User: The target is a bacterial carrier domain-containing protein.

Target sequence: MTTEQLETEILSAFREVLRKPDLTADDDFFSVGGDSLLAVEVSYTISESLGQEVDPLIVYVNPTATSCASAVAEATTGDQDGRDPHAR

Starting minibinder: SAAAKRAERLEKWILVTRDLIKDVVAKLVRESREGEKLSDEELADATIEEVRDDLRYLLGKHGLEEYLEELVAYLKSQREEIIRRVKAVKAQ

Computed backbone of the complex, before any changes:
């Protein structure tokens, strides 16, 4: 699953849990009405949607759908993801 | 090891518990200002009750019910800190 596909799924979860269908991927979860309970609840919704375990703090640390998608992508590709061969 | 994974998970859920406390205190203080005036101690005890209910709900969704008693013990141990937070929020 690409980071863009992850972002789409995570944004859908944000919209559903917050009941705000017009959110964008750059909206900060807590600035638009989220709180700690909803953030943990969204982490569960994301886990179900993706079929993989997700850190209960992931939205708290990564409060936009964009940043959350990047964090999920890194967690699922445990090897070499942060190492660019061209940078070496 | 299984013990190290349990400890790491518990630490994450303690952080979750601290975040829940902050939000519930802010909510209950705001509600008390708009309605029934509650003492700092009453607000702290109400916070503990609501966060306990939130933890039960969230742990159930994650299949982690086994952590509930330990997290509730932690939550109750924070009563004096919660009272201090209630006072700080009221002063805002």
């Amino acid at each position: 699953m690409t980071t863009e596909q992850l972002e789409t799924e995570i944004l859908s979860a944000f919209r559903e849990v917050l009941r705000k269908p017009d959110l964008t991927a750059d909206d900060d979860f807590f600035s638009v009405g989220g709180d700690s309970l909803l953030a943990v609840e969204v982490s569960y919704t994301i886990s179900e949607s993706l079929g993989q375990e997700v850190d209960p703090l992931i939205v708290y640390v990564n409060p936009t759908a964009t940043s959350c998608a990047s964090a999920v992508a890194e967690a699922t590709t445990g090897d070499q993801d942060g190492r660019d061969p061209h940078a070496r | 090891s299984a013990a190290a994974k349990r400890a790491e998970r518990l630490e994450k859920w303690i952080l979750v518990t601290r975040d829940l406390i902050k939000d519930v205190v802010a909510k209950l203080v705001r509600e008390s200002r708009e309605g029934e005036k509650l003492s700092d101690e009453e607000l702290a005890d109400a916070t503990i009750e609501e966060v306990r209910d939130d933890l039960r709900y969230l742990l159930g969704k994650h299949g982690l019910e086994e952590y509930l008693e330990e997290l509730v013990a932690y939550l109750k141990s924070q009563r004096e800190e919660i009272i201090r937070r209630v006072k700080a929020v009221k002063a805002q």

All structures and binding effects here come from computed models of the complex, not from measurements.

Binder Y57 rests against target E41 and hydrogen-bonds to it. Does Y57R improve or worsen binding?

Reply: It worsens predicted binding. Arginine forms a salt bridge with target E41, which apparently cannot replace the ring's packing and hydrogen bond.

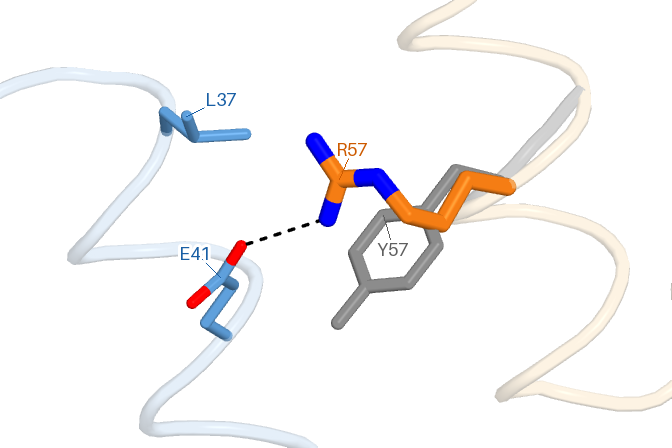
Y57R near target L37 and E41, with the old side chain gray, the new one orange and target residues blue. The close-ups each come from a single predicted structure, whose polar contacts are dashed; the text counts only contacts that most of the models share.

User: Binder K61 forms a salt bridge with target E41 and leans on target Y44. Would K61F make binding worse or better?

Reply: Worse, as modelled. Phenylalanine touches both residues, but losing the charge pairing probably outweighs that.

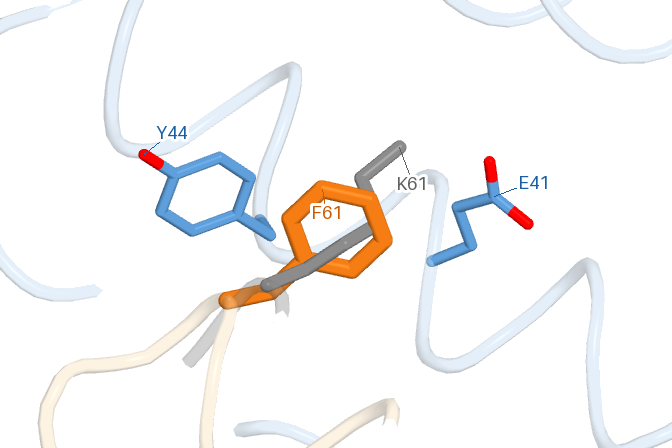
K61F beside target E41 and Y44.

User: Binder K12 contacts target D55 and L57, pairing its charge with the aspartate. Is the K12G mutant better, worse or tied?

Reply: Predicted worse. Glycine only grazes target L57. Binder H62 gains contacts with target V40 and S43, but binder L15 leaves target L57, and binder D19 and D23 lose hydrogen bonds to target S36. Removing the salt bridge and loosening the helix may shift the interface.

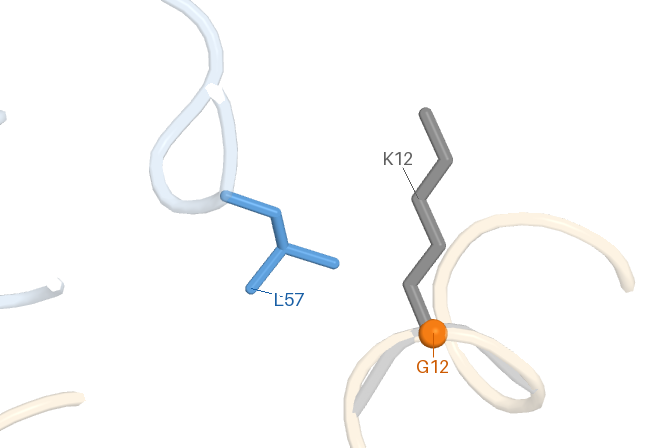
K12G beside target L57.

User: Would K61Y, replacing the lysine that contacts target E41 and Y44, be worth keeping?

Reply: No, predicted binding declines sharply, and no reliable pose emerges. Both aromatic replacements remove the positive charge, though that doesn't explain why tyrosine fares worse.

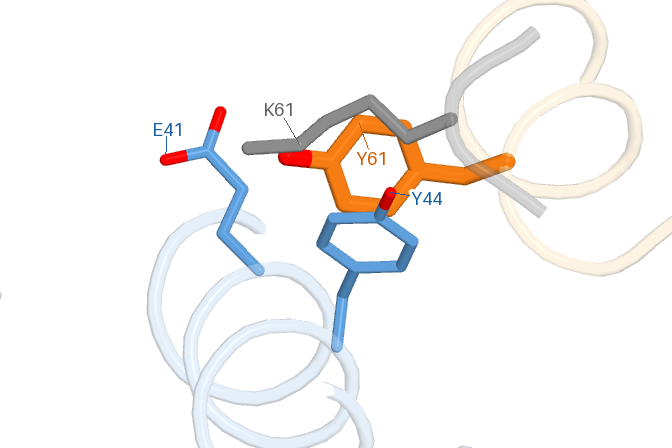
K61Y with target E41 and Y44.

User: Binder D19 has a backbone hydrogen bond with target S36, and both touches and hydrogen-bonds to target Y60. Does D19E improve or worsen binding?

Reply: It greatly improves predicted binding, so this mutant becomes the parent sequence. Glutamate keeps the bond to target S36 and the packing on target Y60, but loses the hydrogen bond to that tyrosine. Its extra reach may fit better; the contacts alone don't explain the gain.

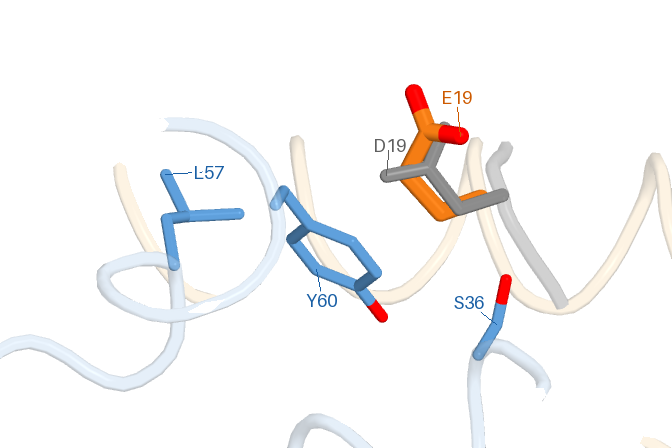
D19E among target S36, L57 and Y60.

User: Binder D54, in helix 2, lies against target L37. Would D54R make binding worse or better?

Reply: Worse, by prediction. Arginine merely brushes target S36 and L37, and binder E19 loses its backbone hydrogen bond with that serine. The longer, oppositely charged side chain may unsettle this patch.

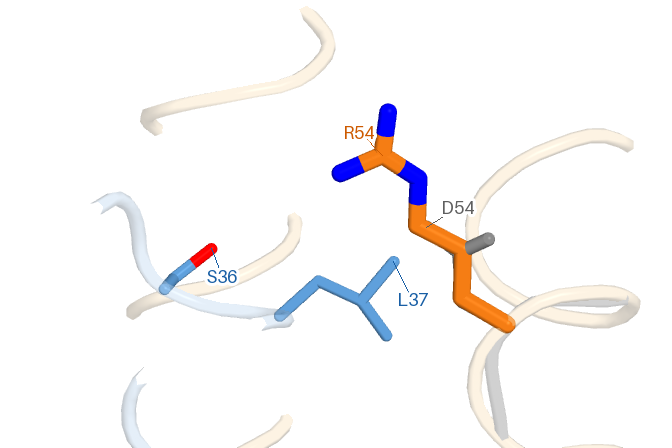
D54R near target S36 and L37.

User: Binder R85, in helix 3, has no lasting target contact. How would you tag R85E: better, worse or tie?

Reply: A predicted tie, so the parent sequence stays. Glutamate doesn't engage the target either, which probably explains why the charge reversal matters little.

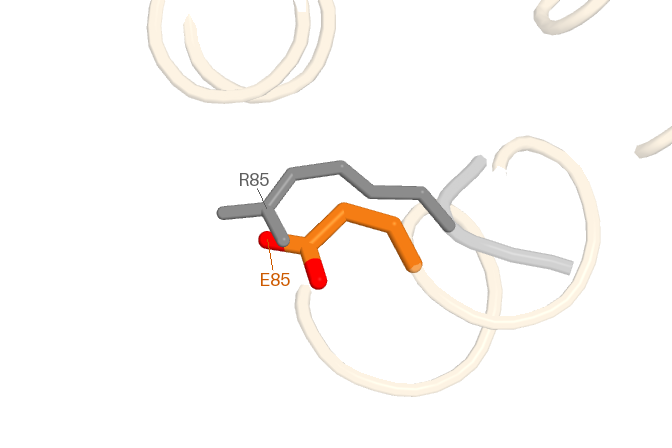
R85E, with no target residue close enough to show.

User: Binder E49, in helix 2, also lacks a consistent target partner. Is E49R worth adopting?

Reply: Not especially; modelled binding barely changes. Arginine finds no partner either, suggesting this position lies outside the interface.

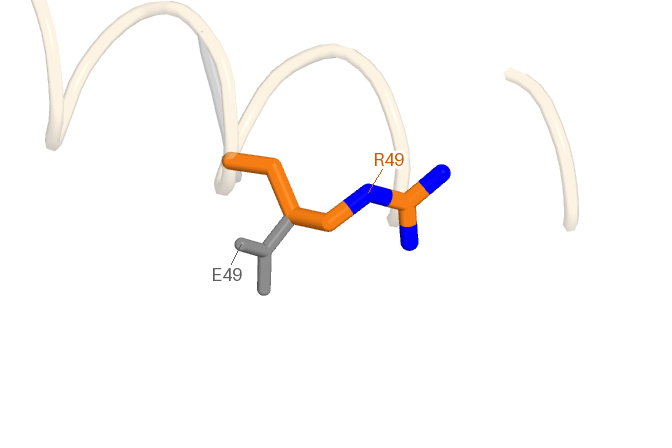
E49R, with no target residue nearby.

User: Binder D23 sits against target S36, hydrogen-bonding to its backbone and side chain, but lies near the like charge of target D35. Does D23F help or hurt?

Reply: It hurts predicted binding badly, leaving no dependable pose. Phenylalanine removes the possible repulsion, but the hydrogen bonds it cannot make probably matter more.

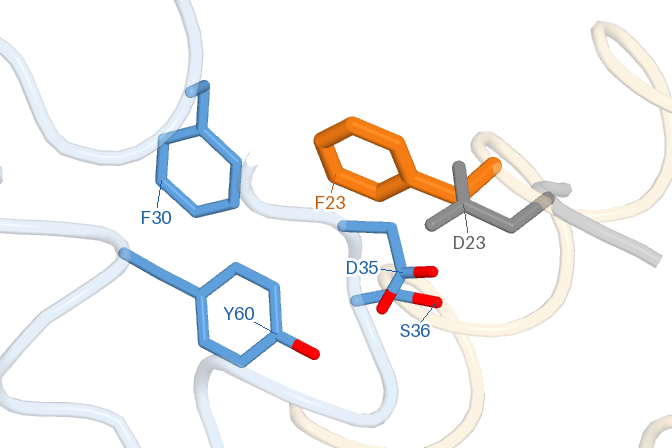
D23F with target F30, D35, S36 and Y60.

User: Binder L20 nestles against target S36 and L37. Would L20T be worse or better?

Reply: Far worse, as computed. Threonine scarcely reaches target S36, which also loses its backbone hydrogen bond with binder E19 and its packing with binder D23. A smaller, more polar residue likely underfills this spot.

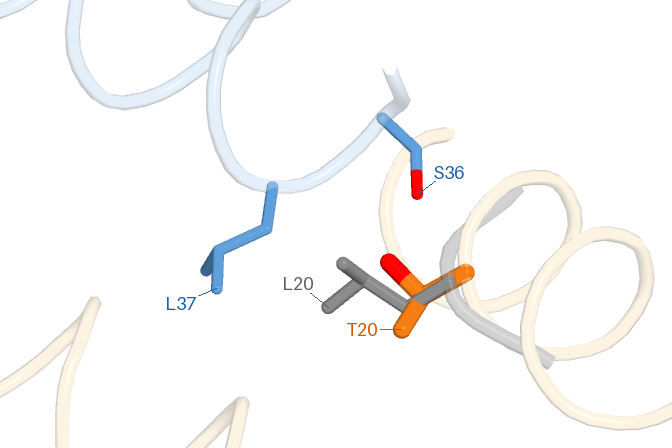
L20T beside target S36 and L37.

User: Binder W13 covers target V40 and P56. Is the W13I mutant better, worse or tied?

Reply: Far worse in the prediction, with the binder's placement uncertain. Isoleucine is hydrophobic too, but probably cannot span the surface that tryptophan's broad ring covers.

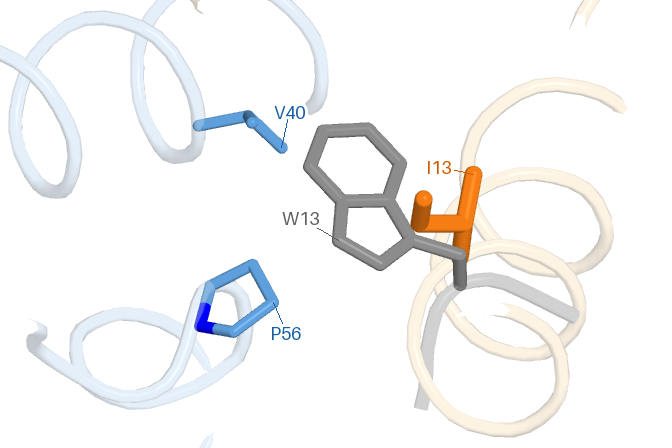
W13I with target V40 and P56.

User: Would D23Y, replacing the aspartate that hydrogen-bonds to target S36, be worth keeping?

Reply: No, expected binding falls steeply, and no trustworthy pose is found. Despite its hydroxyl, tyrosine is probably too bulky to reproduce aspartate's close hydrogen bonds.

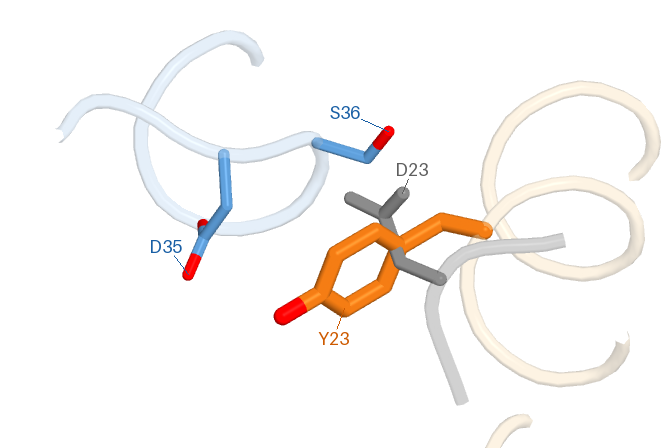
D23Y with target D35 and S36.

User: Does D23E, lengthening that same acidic partner of target S36, improve or worsen binding?

Reply: It worsens predicted binding. Glutamate keeps aspartate's contacts, and binder K61 gains packing and a salt bridge with target E41 that the current parent sequence lacks. However, binder E19 loses its backbone hydrogen bond with target S36, suggesting that the added length disturbs the spacing.

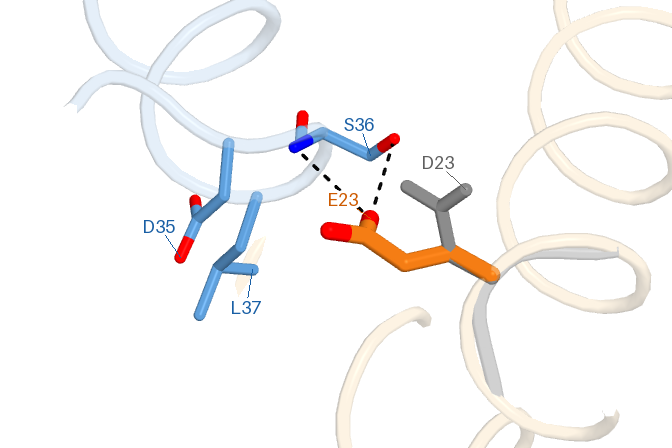
D23E near target D35, S36 and L37.

User: Would D23L, a nonpolar replacement for that hydrogen-bonding partner of target S36, be worse or better?

Reply: Much worse, as modelled. Leucine lies against target D35 and L37, but the hydrogen bonds to target S36 vanish, both here and at binder E19. Packing seems a poor substitute for them.

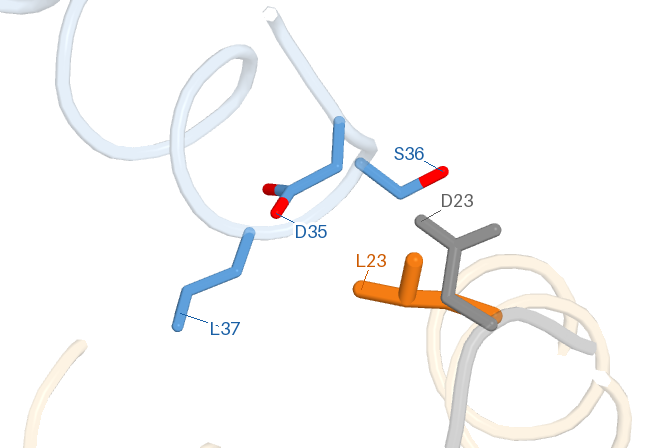
D23L near target D35, S36 and L37.

User: Binder V16 fits against target V40, P56 and L57. Better, worse or tie for V16W?

Reply: Predicted worse. Tryptophan contacts target S36, V40, L57 and Y60 and hydrogen-bonds to the serine's backbone, while binder W13 and H62 also gain contacts. Yet binder R9 loses its salt bridge to target E53, and binder K12 and L15 lose packing on target D55 and L57, respectively. The large ring may displace its neighbours.

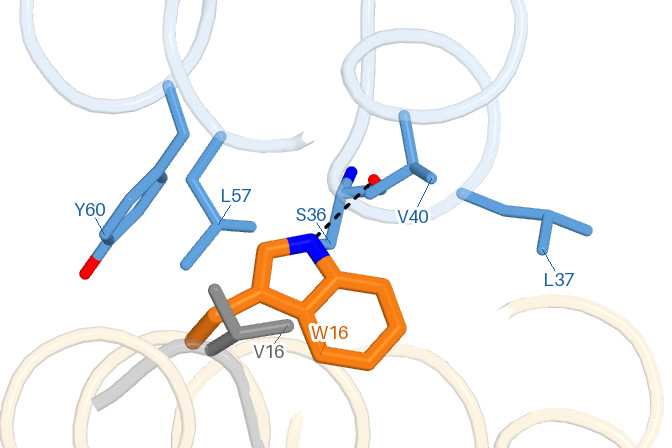
V16W among target S36, L37, V40, L57 and Y60.

User: Binder H62, in helix 2, rests on target Y44. Would H62G be worth keeping?

Reply: Yes, predicted binding improves, and it joins D19E in the parent sequence. Glycine hardly contacts target Y44, but binder L58 gains a backbone hydrogen bond with that tyrosine, and binder K61 regains its salt bridge with target E41. Removing the side chain may let the helix settle closer.

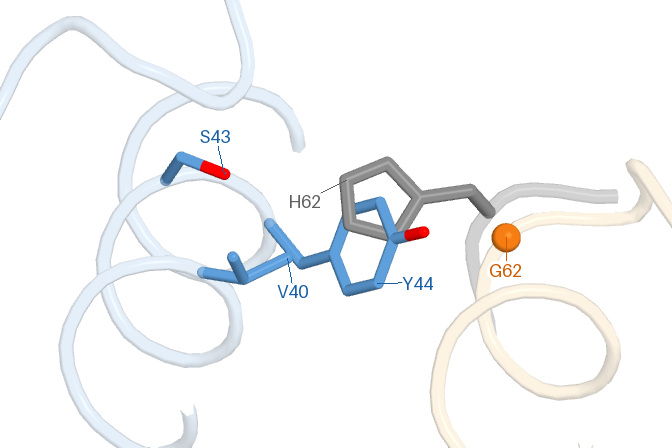
H62G near target V40, S43 and Y44.

User: In this parent sequence, binder D23 still hydrogen-bonds to the backbone and side chain of target S36. Does D23E improve or worsen binding here?

Reply: It again worsens predicted binding, so aspartate stays. Glutamate keeps those bonds and binder K12 picks up target P56, but the longer acid presses against the negative target D35. Binder E19 once more loses its backbone hydrogen bond with target S36, pointing to the same spacing problem.

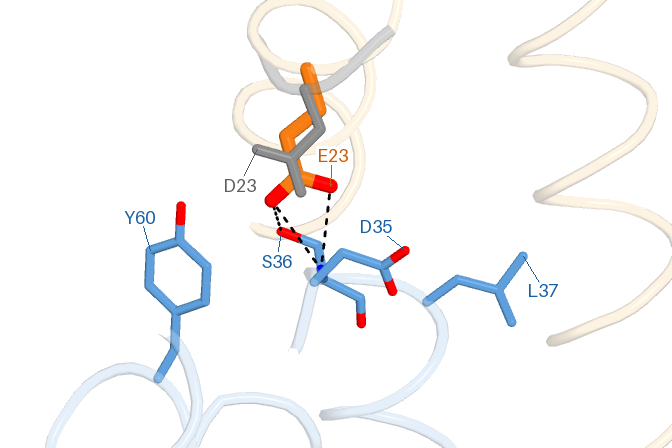
D23E among target D35, S36, L37 and Y60.

User: Which design comes out best overall?

Reply: The mutant carrying D19E and H62G, which has a confidently modelled interface and is predicted to bind far better than the starting design.

Its sequence: SAAAKRAERLEKWILVTRELIKDVVAKLVRESREGEKLSDEELADATIEEVRDDLRYLLGKGGLEEYLEELVAYLKSQREEIIRRVKAVKAQ

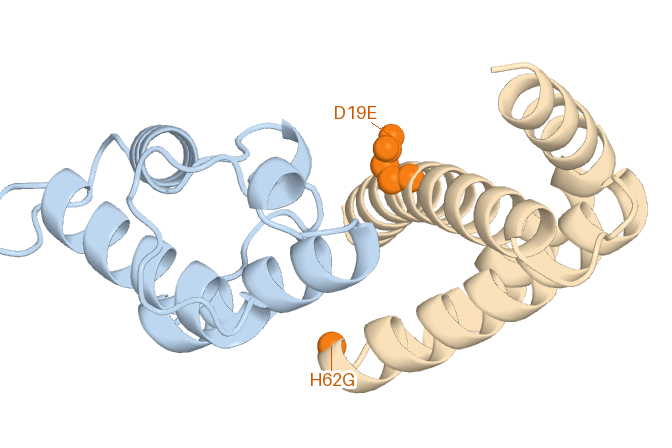
The whole final complex, with the target pale blue, the binder pale orange, and D19E and H62G marked by orange spheres.

User: What does this target want from a binder?

Reply: The predictions favor a fitted hydrophobic centre with polar edges. On binder helix 1, W13, L15, V16 and L20 cover the patch formed by target L37, V40, Y44, P56 and L57. The preferred side chains are a broad aromatic at 13, a compact hydrophobe at 16 and leucine at 20. Around target S36 and Y60, acid length appears to matter: the longer glutamate suits binder position 19, and the shorter aspartate suits 23. Binder R9 and K12 supply positive charges for target E53 and D55.

On helix 2, binder D54 and L58 lie against target L37, while binder Y57 and K61 offer target E41 a hydrogen-bonding ring and a positive charge. Glycine at binder position 62 seems to leave useful room for target Y44.

The predictions argue against shrinking binder positions 12, 13 or 20, enlarging 16 or 23, putting arginine at 54 or 57, or placing an aromatic at 61. Charge reversals at binder positions 49 and 85 make little predicted difference.